# A Nanobody Against a Bacterial YlbF Family Regulator

The nanobody covers a mostly helical surface of a bacterial YlbF family regulator, where nonpolar side chains lie among glutamines and charged residues. All complexes here are computer models, and the binding outcomes are predicted from them rather than measured.

Target sequence: METTIEETAVMQKTRELCQAILDQPNMQSVQRRVKTFMGDEKARGQYDDVVSKGQALQQKQQMSVPLSGEEIADFEQHREALLQNPVAREFMDAQEEMHSVQHTIQQYVTKTLELGRLPTEEDLNGGCCGGHSSCGCGH

Starting nanobody: EVQLVESGGGLVQAGESLRLSCAASGSSFSFLGMGWYRQPPGKQREGVAAILGQFTLPYAESVKGRFAISKANAKNTVYLQMNSLRPEDTAVYYCKVDTRYGDYWGQGTQVTVSS

Computed backbone of the complex, before any changes:
Amino acid sequence: METTIEETAVMQKTRELCQAILDQPNMQSVQRRVKTFMGDEKARGQYDDVVSKGQALQQKQQMSVPLSGEEIADFEQHREALLQNPVAREFMDAQEEMHSVQHTIQQYVTKTLELGRLPTEEDLNGGCCGGHSSCGCGH
Amino acid sequence: EVQLVESGGGLVQAGESLRLSCAASGSSFSFLGMGWYRQPPGKQREGVAAILGQFTLPYAESVKGRFAISKANAKNTVYLQMNSLRPEDTAVYYCKVDTRYGDYWGQGTQVTVSS
């Protein structure tokens, strides 16, 4: 395995990539929205409650347990309240921004290894996420 | 602001498949949540499936294993793959997306499944 020597050069570029992520114009805004959320007890409580309720519903479906209309309505009510809280809404948007960056980076790495060359933008977009066919996506 | 266009509905035979698409326009943005709802003839609107960040929320019990929700962030599009369609799946299907700027509903697309 030649990974130690190659990882030294790769690790240098990886650190540069991480610094570039931090240097993006929007990253200060992302960090502020996360910090504001972490300091807001109400927003954190609402978020944690919706996550807990969602996980419980998912577990029931995985076990083929029927869901009651009451627990679905309760979840939907709490989810609506969460989405009306601007601190929580901004936090969830910041999470999606960070996840999108991570996903794009992983796509480049995965496609590079699959193709044995740098992917073009067409290579990254040719799949149309999820493998659907009508927009030019291959299955 | 945000405009949603559903497509992919129509008339099909029982056992066939359809794929619904919901394309968002108006800006580049992340979806905080996206879901498909349906309103069968003479009935109230009901949830079918949703993606909320890290969760794919419960599908309606009647569609479990037959319907799958997915998204294509690069195209601002959410999909509902509907397999093994049954006459009781006949409904107007609506997409709903939650964005940083608010919640939006599509205009609806008719799905009719004949036996």

Each chain is numbered sequentially, without an antibody numbering scheme. All substitutions are in the binder.

## The charged patch and neighbouring helices

Problem: Binder Ser30 in CDR1 rests against target Glu96, which Gly53 in CDR2 only grazes. Is the predicted effect of S30G+G53R on affinity enhancing, neutral or detrimental?

Solution: Strongly detrimental. The mutant has no reliable pose, and neither substitution can be blamed alone.

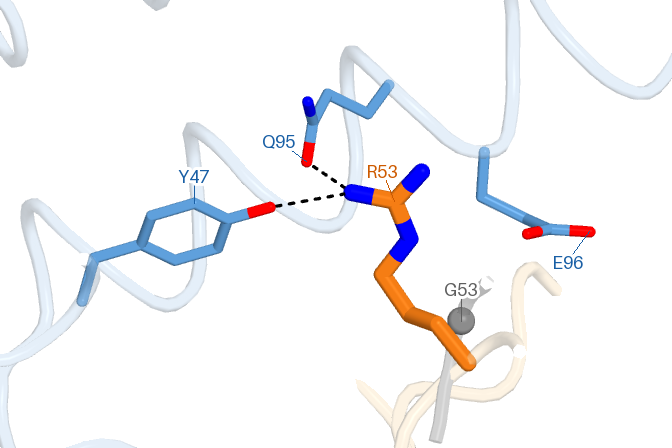
G53R, with the old side chain gray, the new one orange, and target Tyr47, Gln95 and Glu96 blue. These views use one predicted model apiece and draw its polar contacts as dashes; the text goes by what most predictions agree on, which may be fewer bonds.

Problem: Binder Phe31 brushes target Glu96, and binder Thr99 makes a backbone hydrogen bond to target Arg89. Does F31E+T99D improve predicted binding?

Solution: No, it makes it far worse, leaving no convincing pose. The added negative charges may be repelled by nearby target acids.

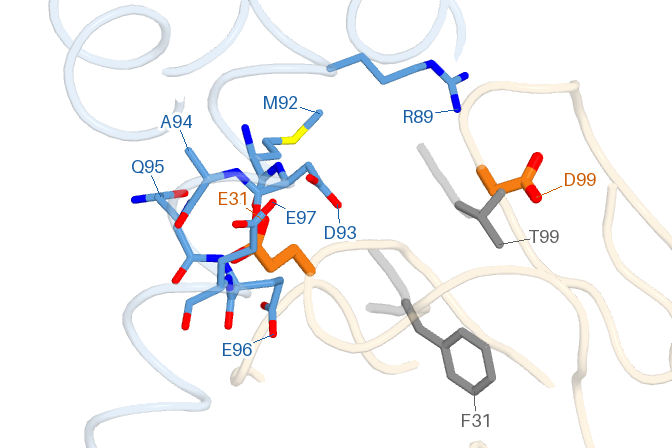
F31E+T99D overlaid on the earlier pose, near target Arg89, Asp93 and Glu96.

Problem: Binder Ser30 still lies against target Glu96. Does S30R favour or disfavour modelled binding?

Solution: Favours it, and S30R is kept. Arg30 retains that contact and forms salt bridges with target Asp93 and Glu97, so its length and positive charge probably suit this acidic patch.

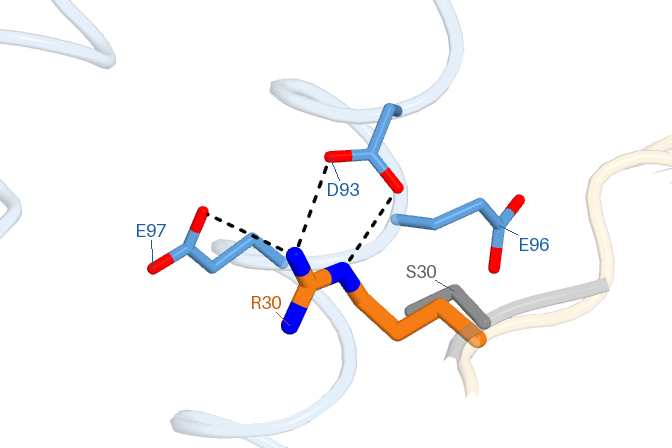
S30R beside target Asp93, Glu96 and Glu97.

Problem: Binder Phe55 covers target Val51, Gly54 and Gln55, while binder Arg100 pairs with target Glu90 and Asp93. Any predicted binding penalty from F55R+R100S?

Solution: Yes, a large one, and no dependable pose emerges. Lost aromatic packing, lost salt bridges or both could be responsible.

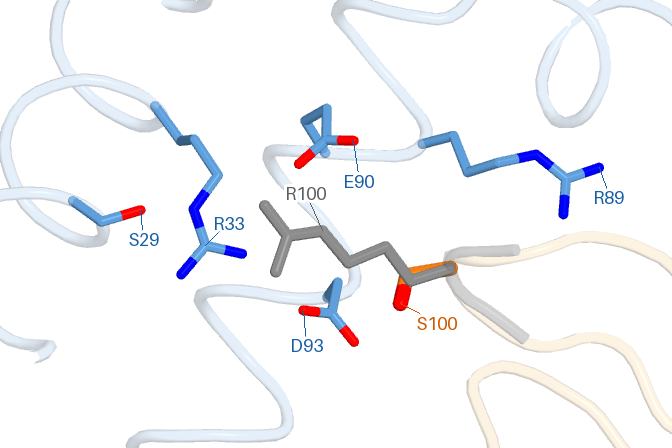
R100S overlaid on the earlier pose, near target Arg33, Glu90 and Asp93.

## The nonpolar centre and its rim

Problem: Binder Leu32 contacts target Met92, Asp93 and Glu96, and binder Leu52 contacts target Phe75 and Arg79. Is L32K+L52Q enhancing, neutral or detrimental for computed affinity?

Solution: Severely detrimental. The mutant cannot be placed confidently, possibly because polar side chains replace useful hydrophobic packing at one or both sites.

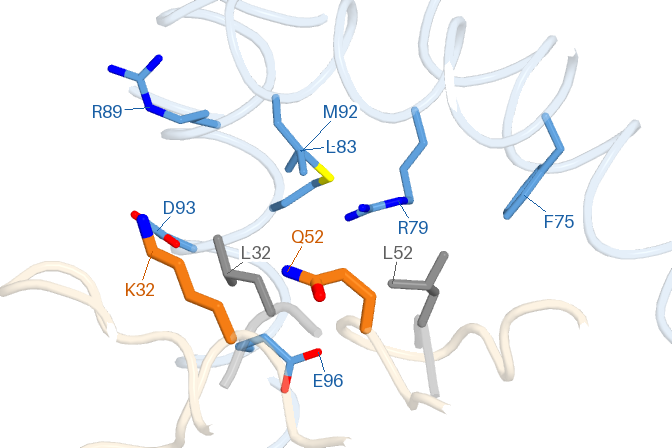
L32K+L52Q with target Phe75, Arg79, Met92 and Asp93.

Problem: Binder Tyr59 lightly touches target Gln61 and Ile72. Does Y59D improve expected binding?

Solution: No, it makes it much worse. Asp59 keeps the same faint contacts, while binder Leu52 leaves target Phe75 and CDR1 gains contacts. These changes do not readily explain so large a loss.

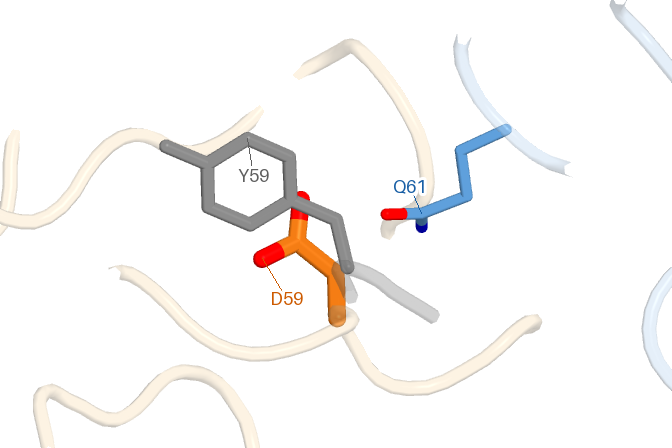
Y59D near target Gln61.

Problem: Binder Leu52 sits against target Phe75 and Arg79, and binder Gly53 scarcely reaches target Glu96. Does L52F+G53L favour or disfavour predicted binding?

Solution: Favours it, and both join S30R in the best design so far. Phe52 meets target Val50, Arg79, Leu82, Leu83 and Met92, while Leu53 meets target Tyr47 and Met92. Together they probably fill this largely hydrophobic surface better.

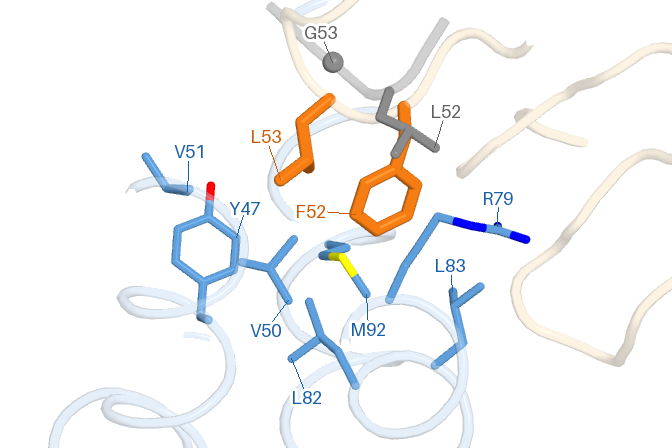
L52F+G53L among target Tyr47, Val50, Leu82, Leu83 and Met92.

Problem: Binder Thr56 now has no consistent target contact. Any modelled binding penalty from T56I?

Solution: None, and no bonus either, so Thr56 stays. The pose shifts and Ile56 makes a backbone hydrogen bond to target Gln61. Packing gains and losses elsewhere may cancel out.

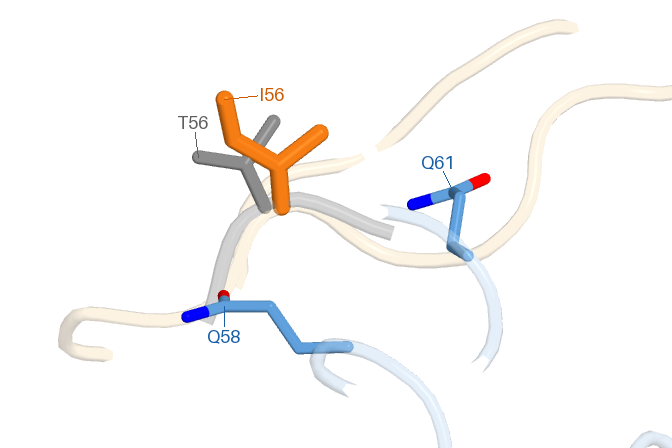
T56I beside target Gln58 and Gln61.

## The flanks of the interface

Problem: Binder Arg30 forms salt bridges with target Asp93 and Glu97, and binder Gly102 skims target Arg89. Is R30Y+G102K enhancing, neutral or detrimental for predicted affinity?

Solution: Detrimental. Tyr30 lies against target Glu96, Glu97 and Ser100 without the salt bridges, while Lys102 hardly engages target Arg89. Lost charge pairing is a plausible cause, though the lysine may contribute.

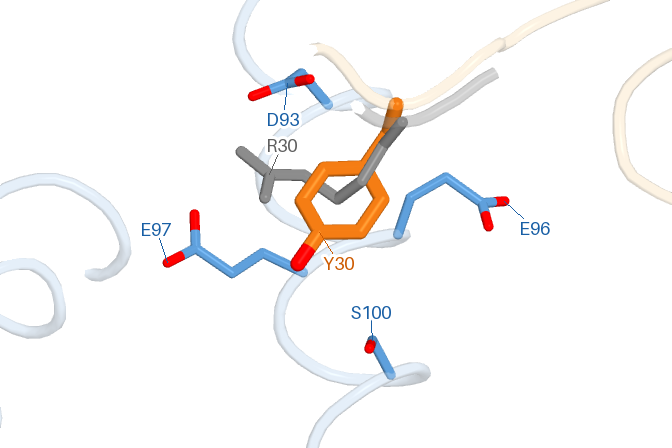
R30Y with target Asp93, Glu96, Glu97 and Ser100.

Problem: Binder Leu57 nestles against the target's own Leu57 and Phe75. Does L57R improve computed binding?

Solution: No, it makes it worse. Arg57 only brushes target Gln61, and binder Tyr59 loses its packing against target Ile72 and its hydrogen bond to target Glu76. A charge seems ill suited to this nonpolar spot.

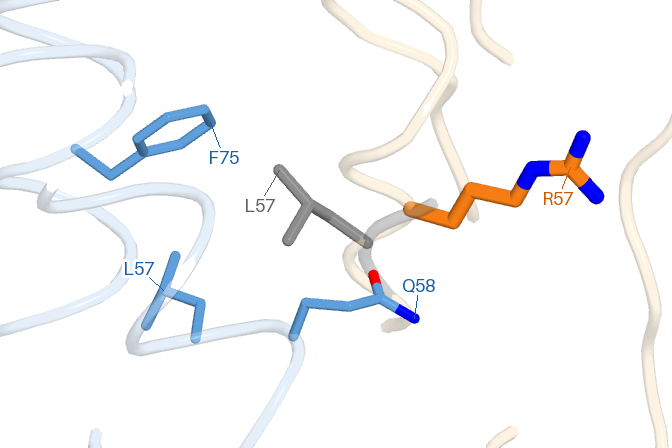
L57R near target Leu57, Gln58 and Phe75.

## The helices beneath CDR2 and CDR3

Problem: Binder Phe52 contacts target Val50, Arg79, Leu82, Leu83 and Met92. Does F52L favour or disfavour expected binding?

Solution: Disfavours it. Leu52 reaches only target Arg79 and Leu83, and binder Leu53 and Tyr59 also lose contacts. This reversal isolates a contribution from phenylalanine, probably through its broader ring.

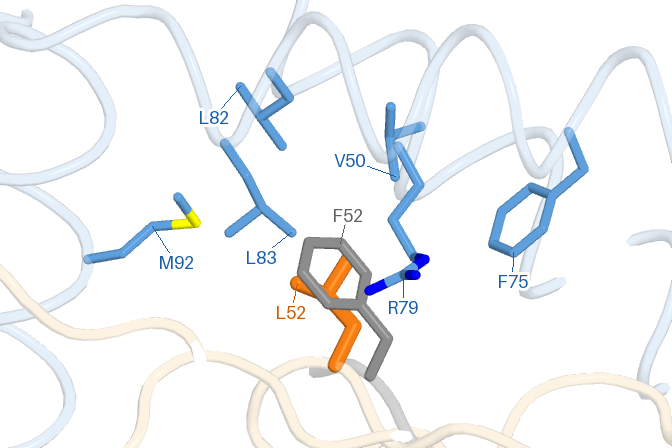
F52L among target Val50, Arg79, Leu82, Leu83 and Met92.

Problem: Binder Leu53 leans on target Tyr47 and Met92. Any predicted binding penalty from L53M?

Solution: None, but no bonus, so Leu53 stays. Met53 keeps target Tyr47 and trades target Met92 for Val51, suggesting that either hydrophobic side chain serves.

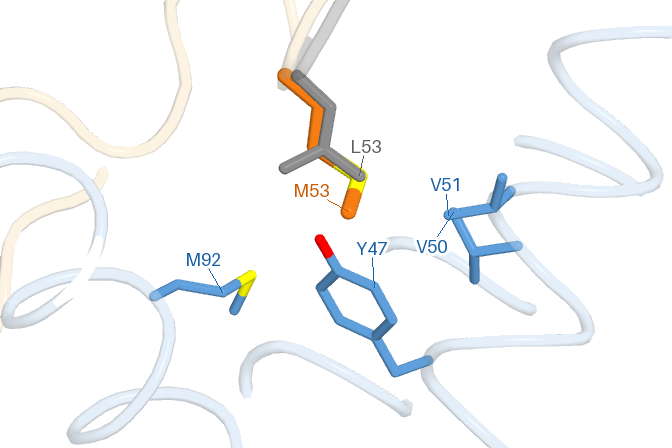
L53M with target Tyr47, Val50, Val51 and Met92.

Problem: Binder Pro58 rests on target Gln61. Is P58L enhancing, neutral or detrimental for modelled affinity?

Solution: Enhancing, and P58L is carried forward. Binder Leu58 and Thr56 both gain backbone hydrogen bonds to target Gln61, and binder Leu57 gains contact with target Gln58. Replacing proline frees a backbone NH and relaxes the chain, which may matter more than the leucine side chain.

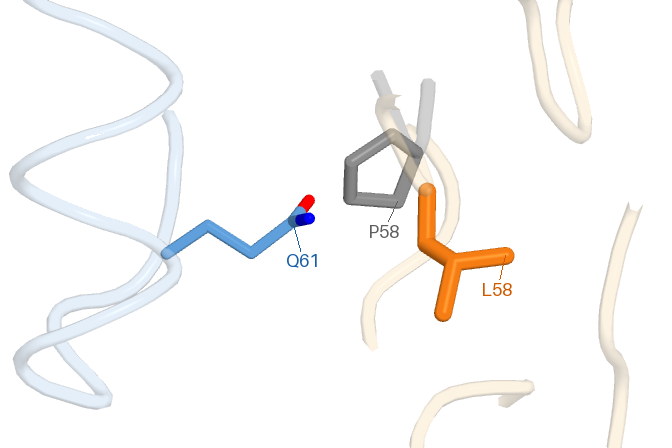
P58L beside target Gln61.

Problem: Binder Gly102 makes only glancing contact with target Arg89. Does G102Q improve predicted binding?

Solution: No, it is roughly neutral, so Gly102 stays. Binder Gln102 and Arg100 gain backbone hydrogen bonds to target Arg89. Arg100 also presses against target Arg33, a like charge that might offset the gain.

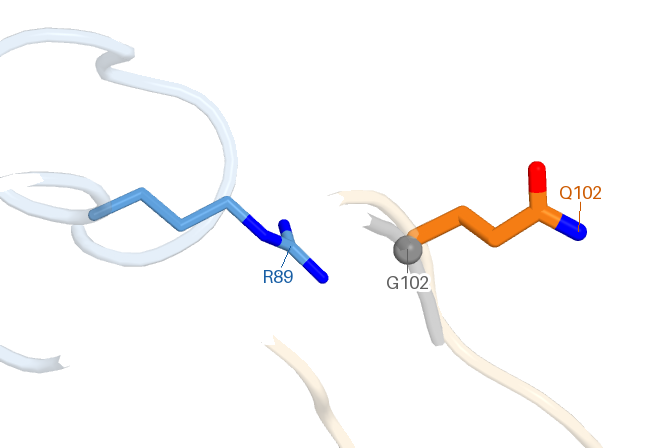
G102Q near target Arg89.

Problem: Binder Phe52 remains among target Val50, Arg79, Leu82, Leu83 and Met92. Does F52D favour or disfavour computed binding?

Solution: Strongly disfavours it. The pose shifts, Asp52 touches only target Phe75, and binder Phe55 loses target Val51 and Gln55. Burying a short, charged side chain among hydrophobic residues is probably costly.

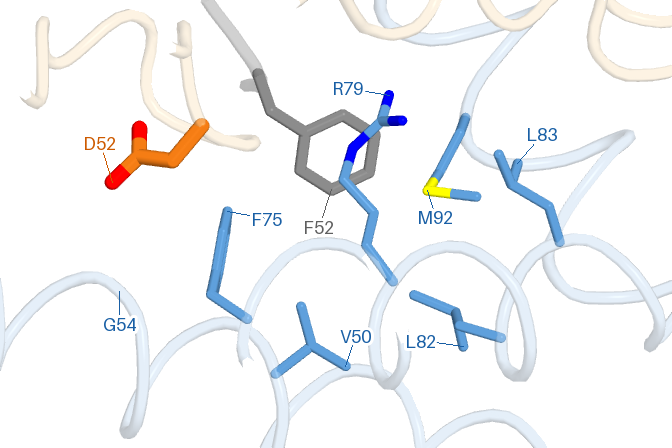
F52D with target Val50, Phe75, Arg79, Leu82 and Met92.

## The whole interface

The best design overall carries S30R+L52F+G53L+P58L. It is predicted to bind far better than the starting nanobody, with moderate confidence in the modelled interface.

Final nanobody: EVQLVESGGGLVQAGESLRLSCAASGSSFRFLGMGWYRQPPGKQREGVAAIFLQFTLLYAESVKGRFAISKANAKNTVYLQMNSLRPEDTAVYYCKVDTRYGDYWGQGTQVTVSS

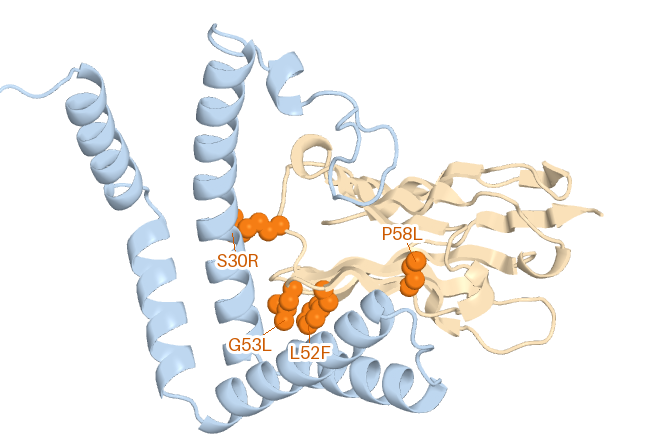
The final complex, with the target pale blue, the binder pale orange and the substituted side chains as orange spheres.

The predictions favour a hydrophobic CDR2: an aromatic ring at binder position 52, leucine or methionine at 53, and leucine at 57. Position 58 appears to benefit from a backbone free to hydrogen-bond with target Gln61, and position 59 prefers tyrosine to aspartate.

Around this centre, they favour complementary charge, especially binder Arg30 facing target Asp93 and Glu97. The final model also retains packing by binder Leu32 and Phe55 and salt bridges from CDR3, including binder Arg100, although no mutant isolates their contributions.

The predictions argue against putting charges into the nonpolar centre, shrinking binder Phe52, adding acids near the target's acidic patch, or removing the binder arginines that pair with it.